Scientist: A phenylalanine on one of the target's helices sits amid a cluster of binder side chains. The target is the epsilon glutathione S-transferase of Locusta migratoria, and the binder is a 91-residue minibinder.

Target: MPVTLYHFPASPPSRIALAAAKVVGVDVDVKIVDLFAKEQLKEEFVKFPVLFLGKTSVEDSVKASAYEAIGFLEKFLEASGWVAGDHLTIADVACAVTATSMQAIGLDFSGYPKTKDWIERCKKIPGFQEANEEGAEIFGERVRSRLPPNHLAP

Starting binder: MSFIEEIREIVEKFFKENPDFKEELSEEEKEEIFETIKEDYERMAKKLPDSEHSSFNKVFEFELGEAFQFALMFPPEDFKELWKKLAKLDN

Modelled complex:
């Protein structure tokens, strides 16, 4: 029996769900969900209000928190080849969907070389880009179209 | 209260707020979810100096909230089955 997934492709948590299933080899029956039908999905878009609420800027505190999270990610990858240790775990899948979404909206990863290398490794995990690539681009285009160029650079 | 206790309270709150998930998973299965999250946190936290734990805990708590958003995109019975495969990946 395929696993049922209620999916909204532009949503990073939704892509984490699809990527997790694909990476562990679970067949998925995808049912597209209206953005307004799932209250939980609305909460995740609040941190990126440009996409959900039509705003033209991201607060400095939200931007700083994003770079703080990338900084922690870089430190983990300096210590080991994967986020939580020496082998692939679900943490890598979740973090890679999030990280590629951050790249897609314009966060600058040039100061985070271990993270950049790790993102490329995650893209090669069978099933990952199938679940993530198009949705991340949709998310990125939606957000970038509402922001000035380089608004999310450090 | 320790941050590990805060992680447990977050996991327990999820099941309290989502009775269909609470009823679908056994107490053992719910404890396994908590233990997996705790172990991931401990492996990450030990890579950081103690002075950074407060900042990291805040980031981890936020990311944990996003992880539970992922769970809610499945019916409870499908999430239970998927989690078994995900737990094997982590090991």
């Amino acid at each position: 029996m395929p696993v049922t997934l209620y999916h909204f492709p532009a949503s990073p948590p939704s892509r984490i769900a699809l990527a997790a299933a694909k990476v562990v080899g679970v067949d998925v029956d995808v049912k597209i969900v209206d953005l307004f039908a799932k209250e939980q999905l609305k909460e995740e878009f609040v941190k990126f209000p440009v996409l959900f609420l039509g705003k033209t800027s991201v607060e400095d505190s939200v931007k700083a928190s994003a770079y703080e999270a990338i900084g922690f990610l870089e430190k983990f990858l300096e210590a080991s080849g994967w986020v939580a240790g020496d082998h692939l775990t679900i943490a890598d899948v979740a973090c890679a969907v999030t990280a590629t979404s951050m790249q897609a909206i314009g966060l600058d990863f040039s100061g985070y070389p271990k993270t950049k290398d790790w993102i490329e490794r995650c893209k090669k995990i069978p099933g990952f880009q199938e679940a993530n690539e198009e949705g991340a681009e949709i998310f990125g285009e939606r957000v970038r179209s509402r922001l000035p160029p380089n608004h999310l650079a450090p | 209260m320790s941050f590990i206790e805060e992680i447990r309270e977050i996991v327990e709150k999820f099941f309290k707020e989502n009775p269909d998930f609470k009823e679908e998973l056994s107490e053992e299965e719910k404890e396994e979810i908590f233990e997996t999250i705790k172990e991931d946190y401990e492996r990450m936290a030990k890579k950081l100096p103690d002075s950074e734990h407060s900042s990291f805990n805040k980031v981890f708590e936020f990311e944990l909230g996003e992880a539970f958003q992922f769970a809610l995109m499945f019916p409870p019975e499908d999430f239970k089955e998927l989690w078994k495969k995900l737990a094997k990946l982590d090991n």

Colleague: That is the target's F76, which lies against the binder's M44, K47, L48 and F56. All structures and binding outcomes here come from computation, not measurement.

Scientist: Near the binder's C-terminus, D90 touches target T89 and hydrogen-bonds to H87 and the I90 backbone. Could D90→N weaken the interaction?

Colleague: Unlikely; it is predicted to strengthen it. N90 keeps those contacts and also packs against I90, while binder K47 gains a hydrogen bond to the target's W82 backbone. A neutral amide may sit more easily than a charge beside isoleucine. This variant becomes the current lead.

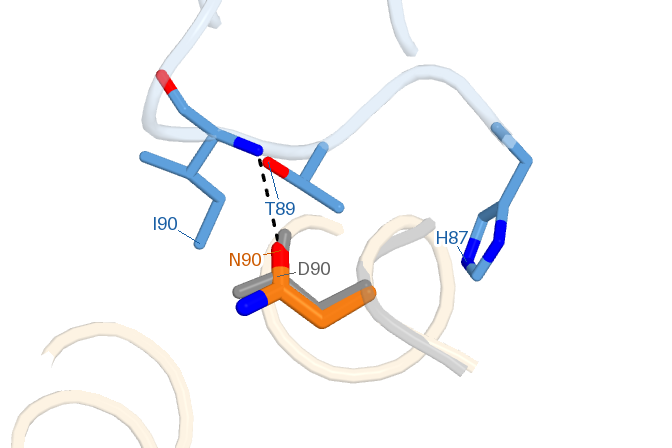
D90→N beside target H87, T89 and I90, with the old side chain gray, the new one orange and target residues blue. These views use one predicted model apiece and draw its polar contacts as dashes; only those that persist from model to model count as bonds in the text.

Scientist: M44, in binder helix 3, rests on target F76, V83 and A84. What would you expect from M44→L?

Colleague: Weaker binding, probably. Leucine retains only F76, and binder K47 loses its new bond. The shorter, branched side chain seems unable to span the patch.

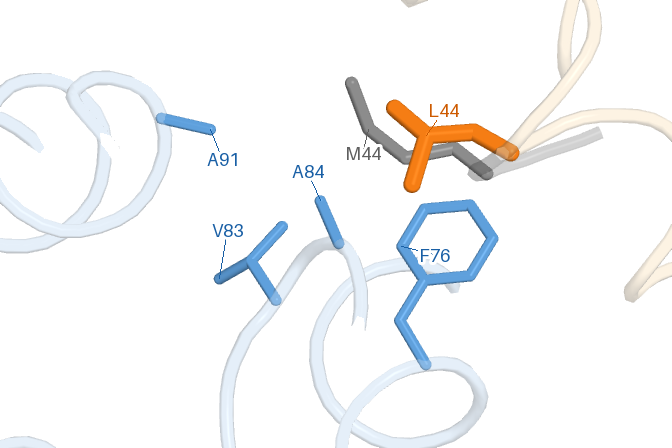
M44→L with target F76, V83 and A84.

Scientist: The binder's loop residue F74 covers target V3, L5 and A17, and its L89 in helix 5 meets V24, L88 and T89. Would F74→H/L89→A strengthen the grip?

Colleague: No, the modelled grip weakens, and the binder shifts position. H74 trades its hydrophobic partners for packing and a hydrogen bond at target Y6, and A89 reaches only V24. Both give up nonpolar contact, so either could be responsible.

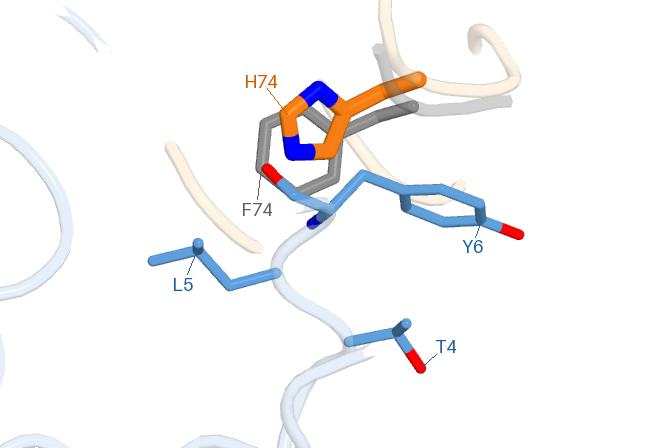
F74→H near target T4, L5 and Y6, with the old binder laid onto the new pose.

Scientist: M73, in binder helix 4, contacts target L5, S14 and A17 and forms a backbone-to-backbone hydrogen bond with Y6. Briefly, what is the expected effect of M73→S?

Colleague: It is expected to diminish binding. Serine only grazes the target, and the bond to Y6 goes. Methionine's bulk probably helps hold the backbone in place.

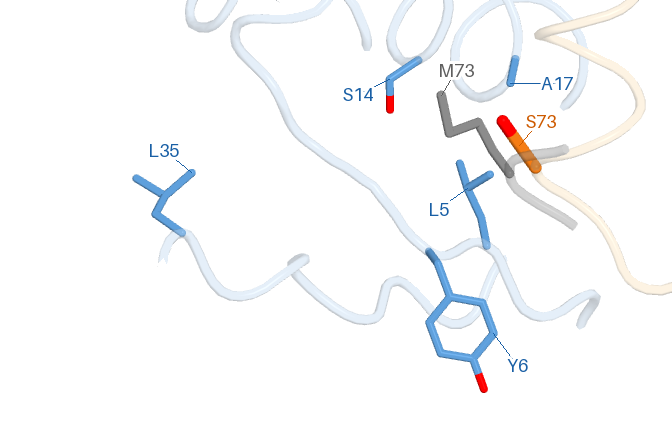
M73→S with target L5, Y6, S14 and A17.

Scientist: Binder F70 in helix 4 lies on target I16 and A17, and L82 in helix 5 on A21. Tell me whether F70→Q/L82→F affects binding.

Colleague: It seems to: predicted binding weakens. Q70 touches target P13 and I16 but leaves A17, and F82 adds A20. Farther off, binder R43 loses target A84, and M44 loses V83. A polar group on a nonpolar patch or a bulkier ring might unsettle the fit; this variant can't separate them.

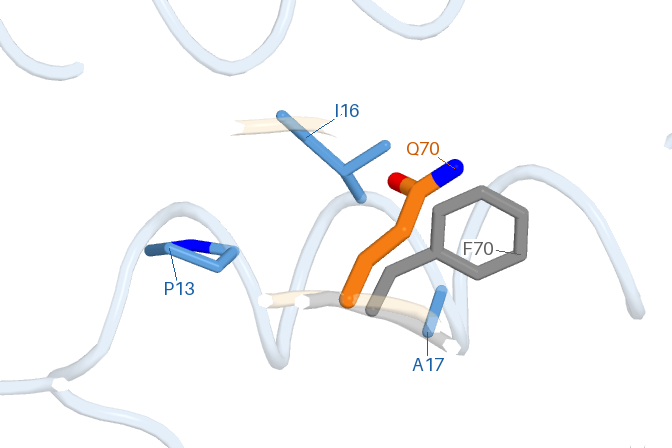
F70→Q with target P13, I16 and A17.

Scientist: Does L82→R alone, replacing that leucine on target A21, make this a weaker binder?

Colleague: Yes, far weaker by prediction, with no reliable bound arrangement. The target's A21, V24 and V26 presumably offer nothing to offset a buried charge.

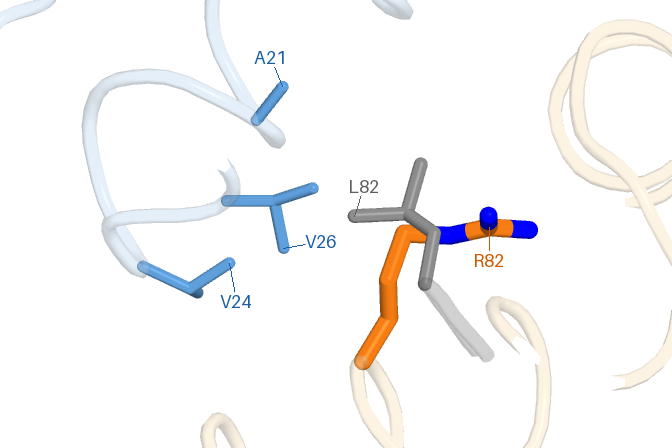
L82→R near target A21, V24 and V26.

Scientist: Binder K47, in helix 3, leans on target F76 and A79 and hydrogen-bonds to S80 and the W82 and V83 backbones. Binder L86, in helix 5, meets A20, V24 and I90. Could K47→E/L86→A weaken the interaction?

Colleague: Yes, it likely weakens it severely, and the complex can't be modelled with confidence. Glutamate cannot donate hydrogen bonds as lysine does, and alanine would leave a hydrophobic gap. Either or both may be the cause.

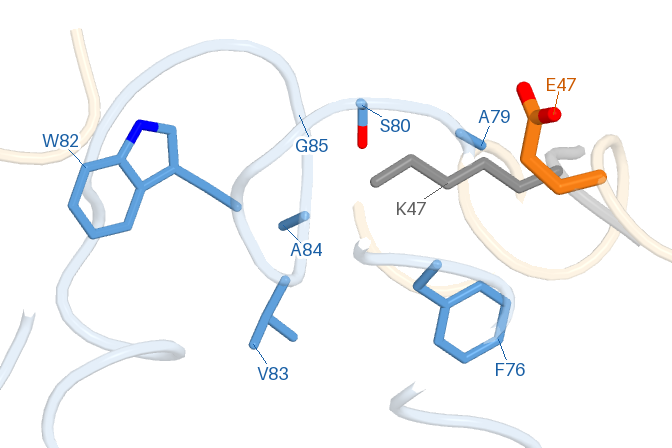
K47→E near target F76, A79, S80, W82 and V83.

Scientist: D40, in binder helix 3, only skims target A84, T89, I90 and A91. What would you expect from D40→E?

Colleague: Stronger binding, probably. E40 hydrogen-bonds to T89 and the A91 backbone and rests against I90. The charge is unchanged, so the extra methylene apparently supplies the reach. This is now the current lead.

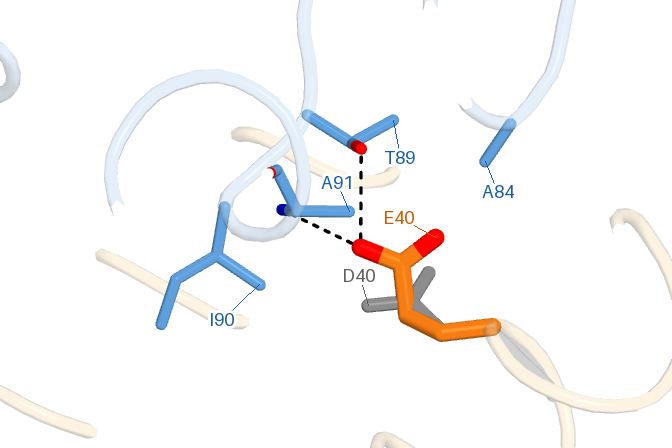
D40→E with target T89, I90 and A91.

Scientist: In binder helix 4, E63 hardly reaches target A69 and T98, while F70 sits on I16 and A17. Would E63→Q/F70→M strengthen the grip?

Colleague: Yes, the computed grip strengthens, and both mutations are carried forward. Q63 hydrogen-bonds to T98, M70 keeps I16 and A17, and binder F62 picks up target F48 and L51. The new bond or methionine's flexibility could help, but neither is isolated.

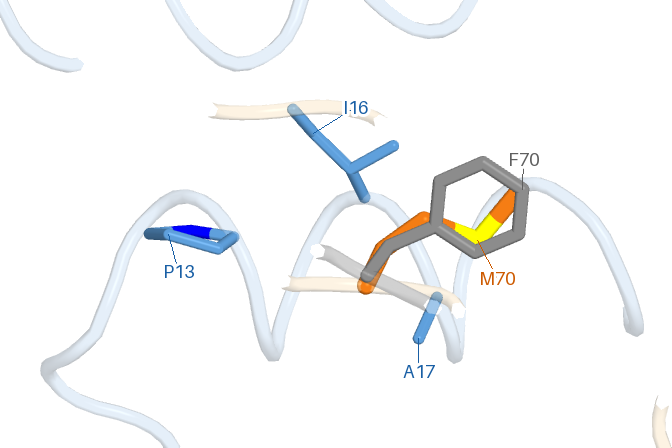
F70→M with target P13, I16 and A17.

Scientist: In that helix, binder E66 now touches target F48 and hydrogen-bonds to its backbone. What is the expected effect of E66→Q?

Colleague: Essentially none is expected. Q66 contacts target P13 instead, and binder Q63 gains a bond to the target's A94 backbone. The gains and losses may cancel. The current lead keeps E66.

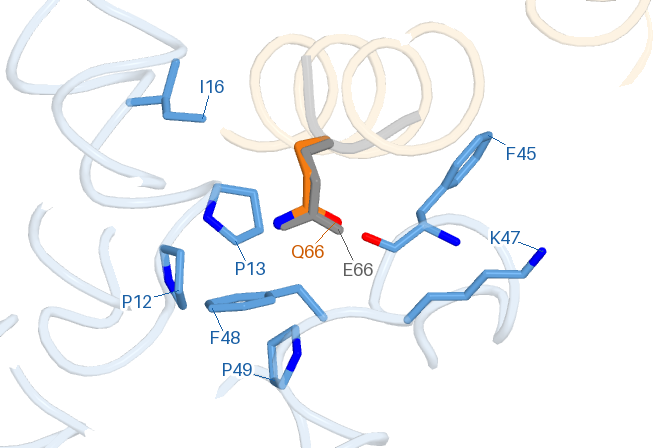
E66→Q near target P13 and F48.

Scientist: T36, in binder helix 3, just brushes target I90. Tell me whether T36→M affects binding.

Colleague: It seems to: modelled binding weakens. Methionine engages I90 no better, while binder L82, W83 and L86 lose target V26, I90 and A20, respectively. Perhaps the added bulk nudges helix 5, though the contacts at position 36 don't explain it.

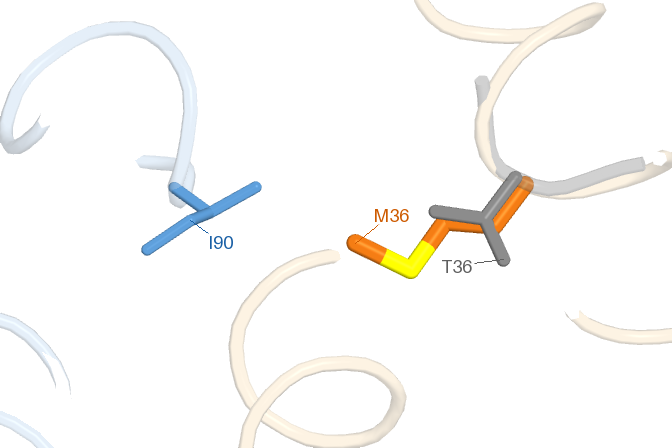
T36→M beside target I90.

Scientist: E81, in binder helix 5, has no lasting contact with the target. Does E81→I make a weaker binder?

Colleague: Not weaker; it is predicted to be stronger. I81 settles against target V3, plausibly extending the hydrophobic patch that binder F74 covers. It joins the current lead.

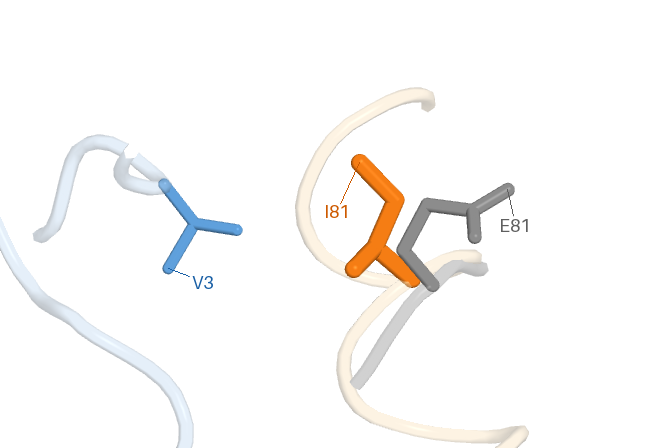
E81→I beside target V3.

Scientist: In this lead, binder E66 rests on target P13. Could E66→Q weaken the interaction in this setting?

Colleague: Unlikely; it should stay similar in the prediction. Q66 touches both P13 and F48, and binder Q63 again bonds to the target's A94 backbone. The charge at 66 appears to matter little, and glutamate stays.

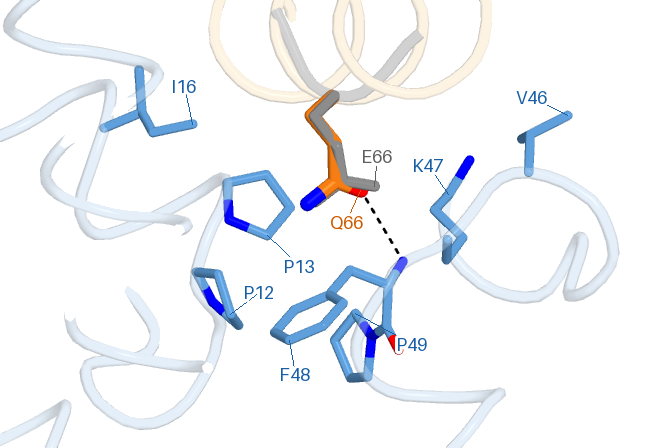
E66→Q with target P13, F48 and P49.

Scientist: Binder N90 lies against target T89 and I90 and hydrogen-bonds to the I90 backbone. What would you expect from N90→Y?

Colleague: Much weaker binding, likely. Tyrosine touches both residues but loses the bond. Binder E40 also loses its bond to target A91, and binder R43 and L86 lose packing on target A84 and A20. The ring is probably too large for a spot that suits a compact hydrogen-bonding group.

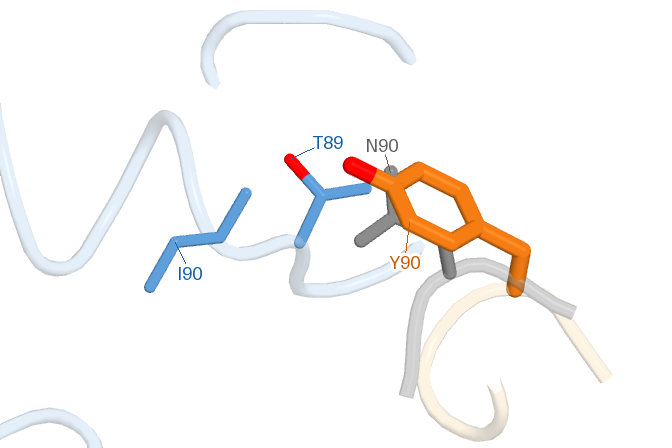
N90→Y with target T89 and I90.

Scientist: E77, in binder helix 5, makes no consistent target contact. Would E77→K strengthen the grip?

Colleague: No, predicted binding stays roughly where it was. Lysine finds no partner either, which may be why reversing the charge matters so little, although binder E66 regains target F48. The mutation is not kept.

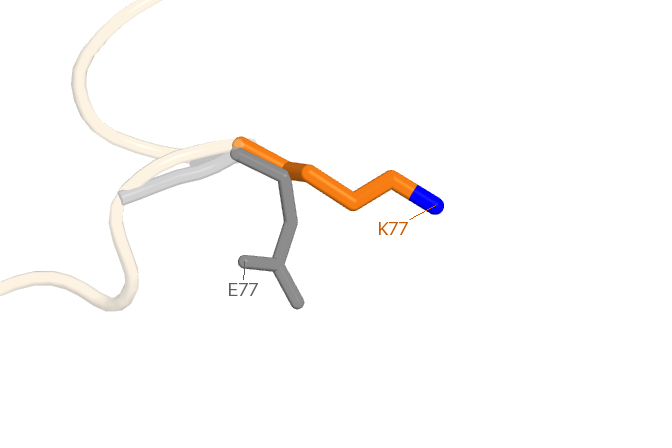
E77→K, with no target residue close enough to be drawn.

Scientist: Which design comes out best overall?

Colleague: The one carrying D40→E/E63→Q/F70→M/E81→I/D90→N. It is predicted to bind far better than the start, with a confidently modelled interface.

Final binder: MSFIEEIREIVEKFFKENPDFKEELSEEEKEEIFETIKEEYERMAKKLPDSEHSSFNKVFEFQLGEAFQMALMFPPEDFKILWKKLAKLNN

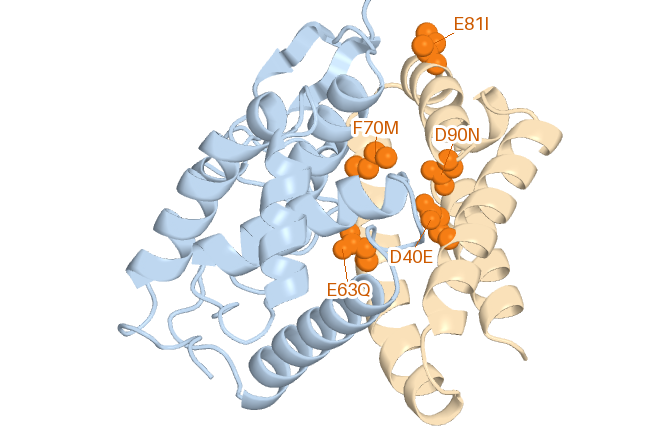
The final complex, with the target pale blue, the binder pale orange and side chains that differ from the start as orange spheres.

Scientist: So what does this target want from a binder?

Colleague: The predictions favor broad nonpolar coverage with well-placed hydrogen bonds. Around target F76, they favor the reach of binder M44, with K47 bonding to the neighboring loop. Binder L48, S55, F56 and V59 cover target F72, and E52 forms a salt bridge with K75, though none of those was varied.

Across target V3, L5, I16 and A17, the favored design places hydrophobic M70, M73, F74 and I81. Its leucines 82, 86 and 89 cover target A20, A21, V24 and I90. Polar groups do best where they reach a partner: binder E40 at target T89 and A91, a compact N90 at the I90 backbone, and possibly Q63 at T98. The charge changes at binder 66 and 77 make little difference.

The predictions argue against arginine at binder 82, tyrosine at 90, methionine at 36, and shortening M44 or M73. They also caution against acidic 47, polar 70 or 74, aromatic 82, and alanine at 86 or 89, although those appear only in paired mutations.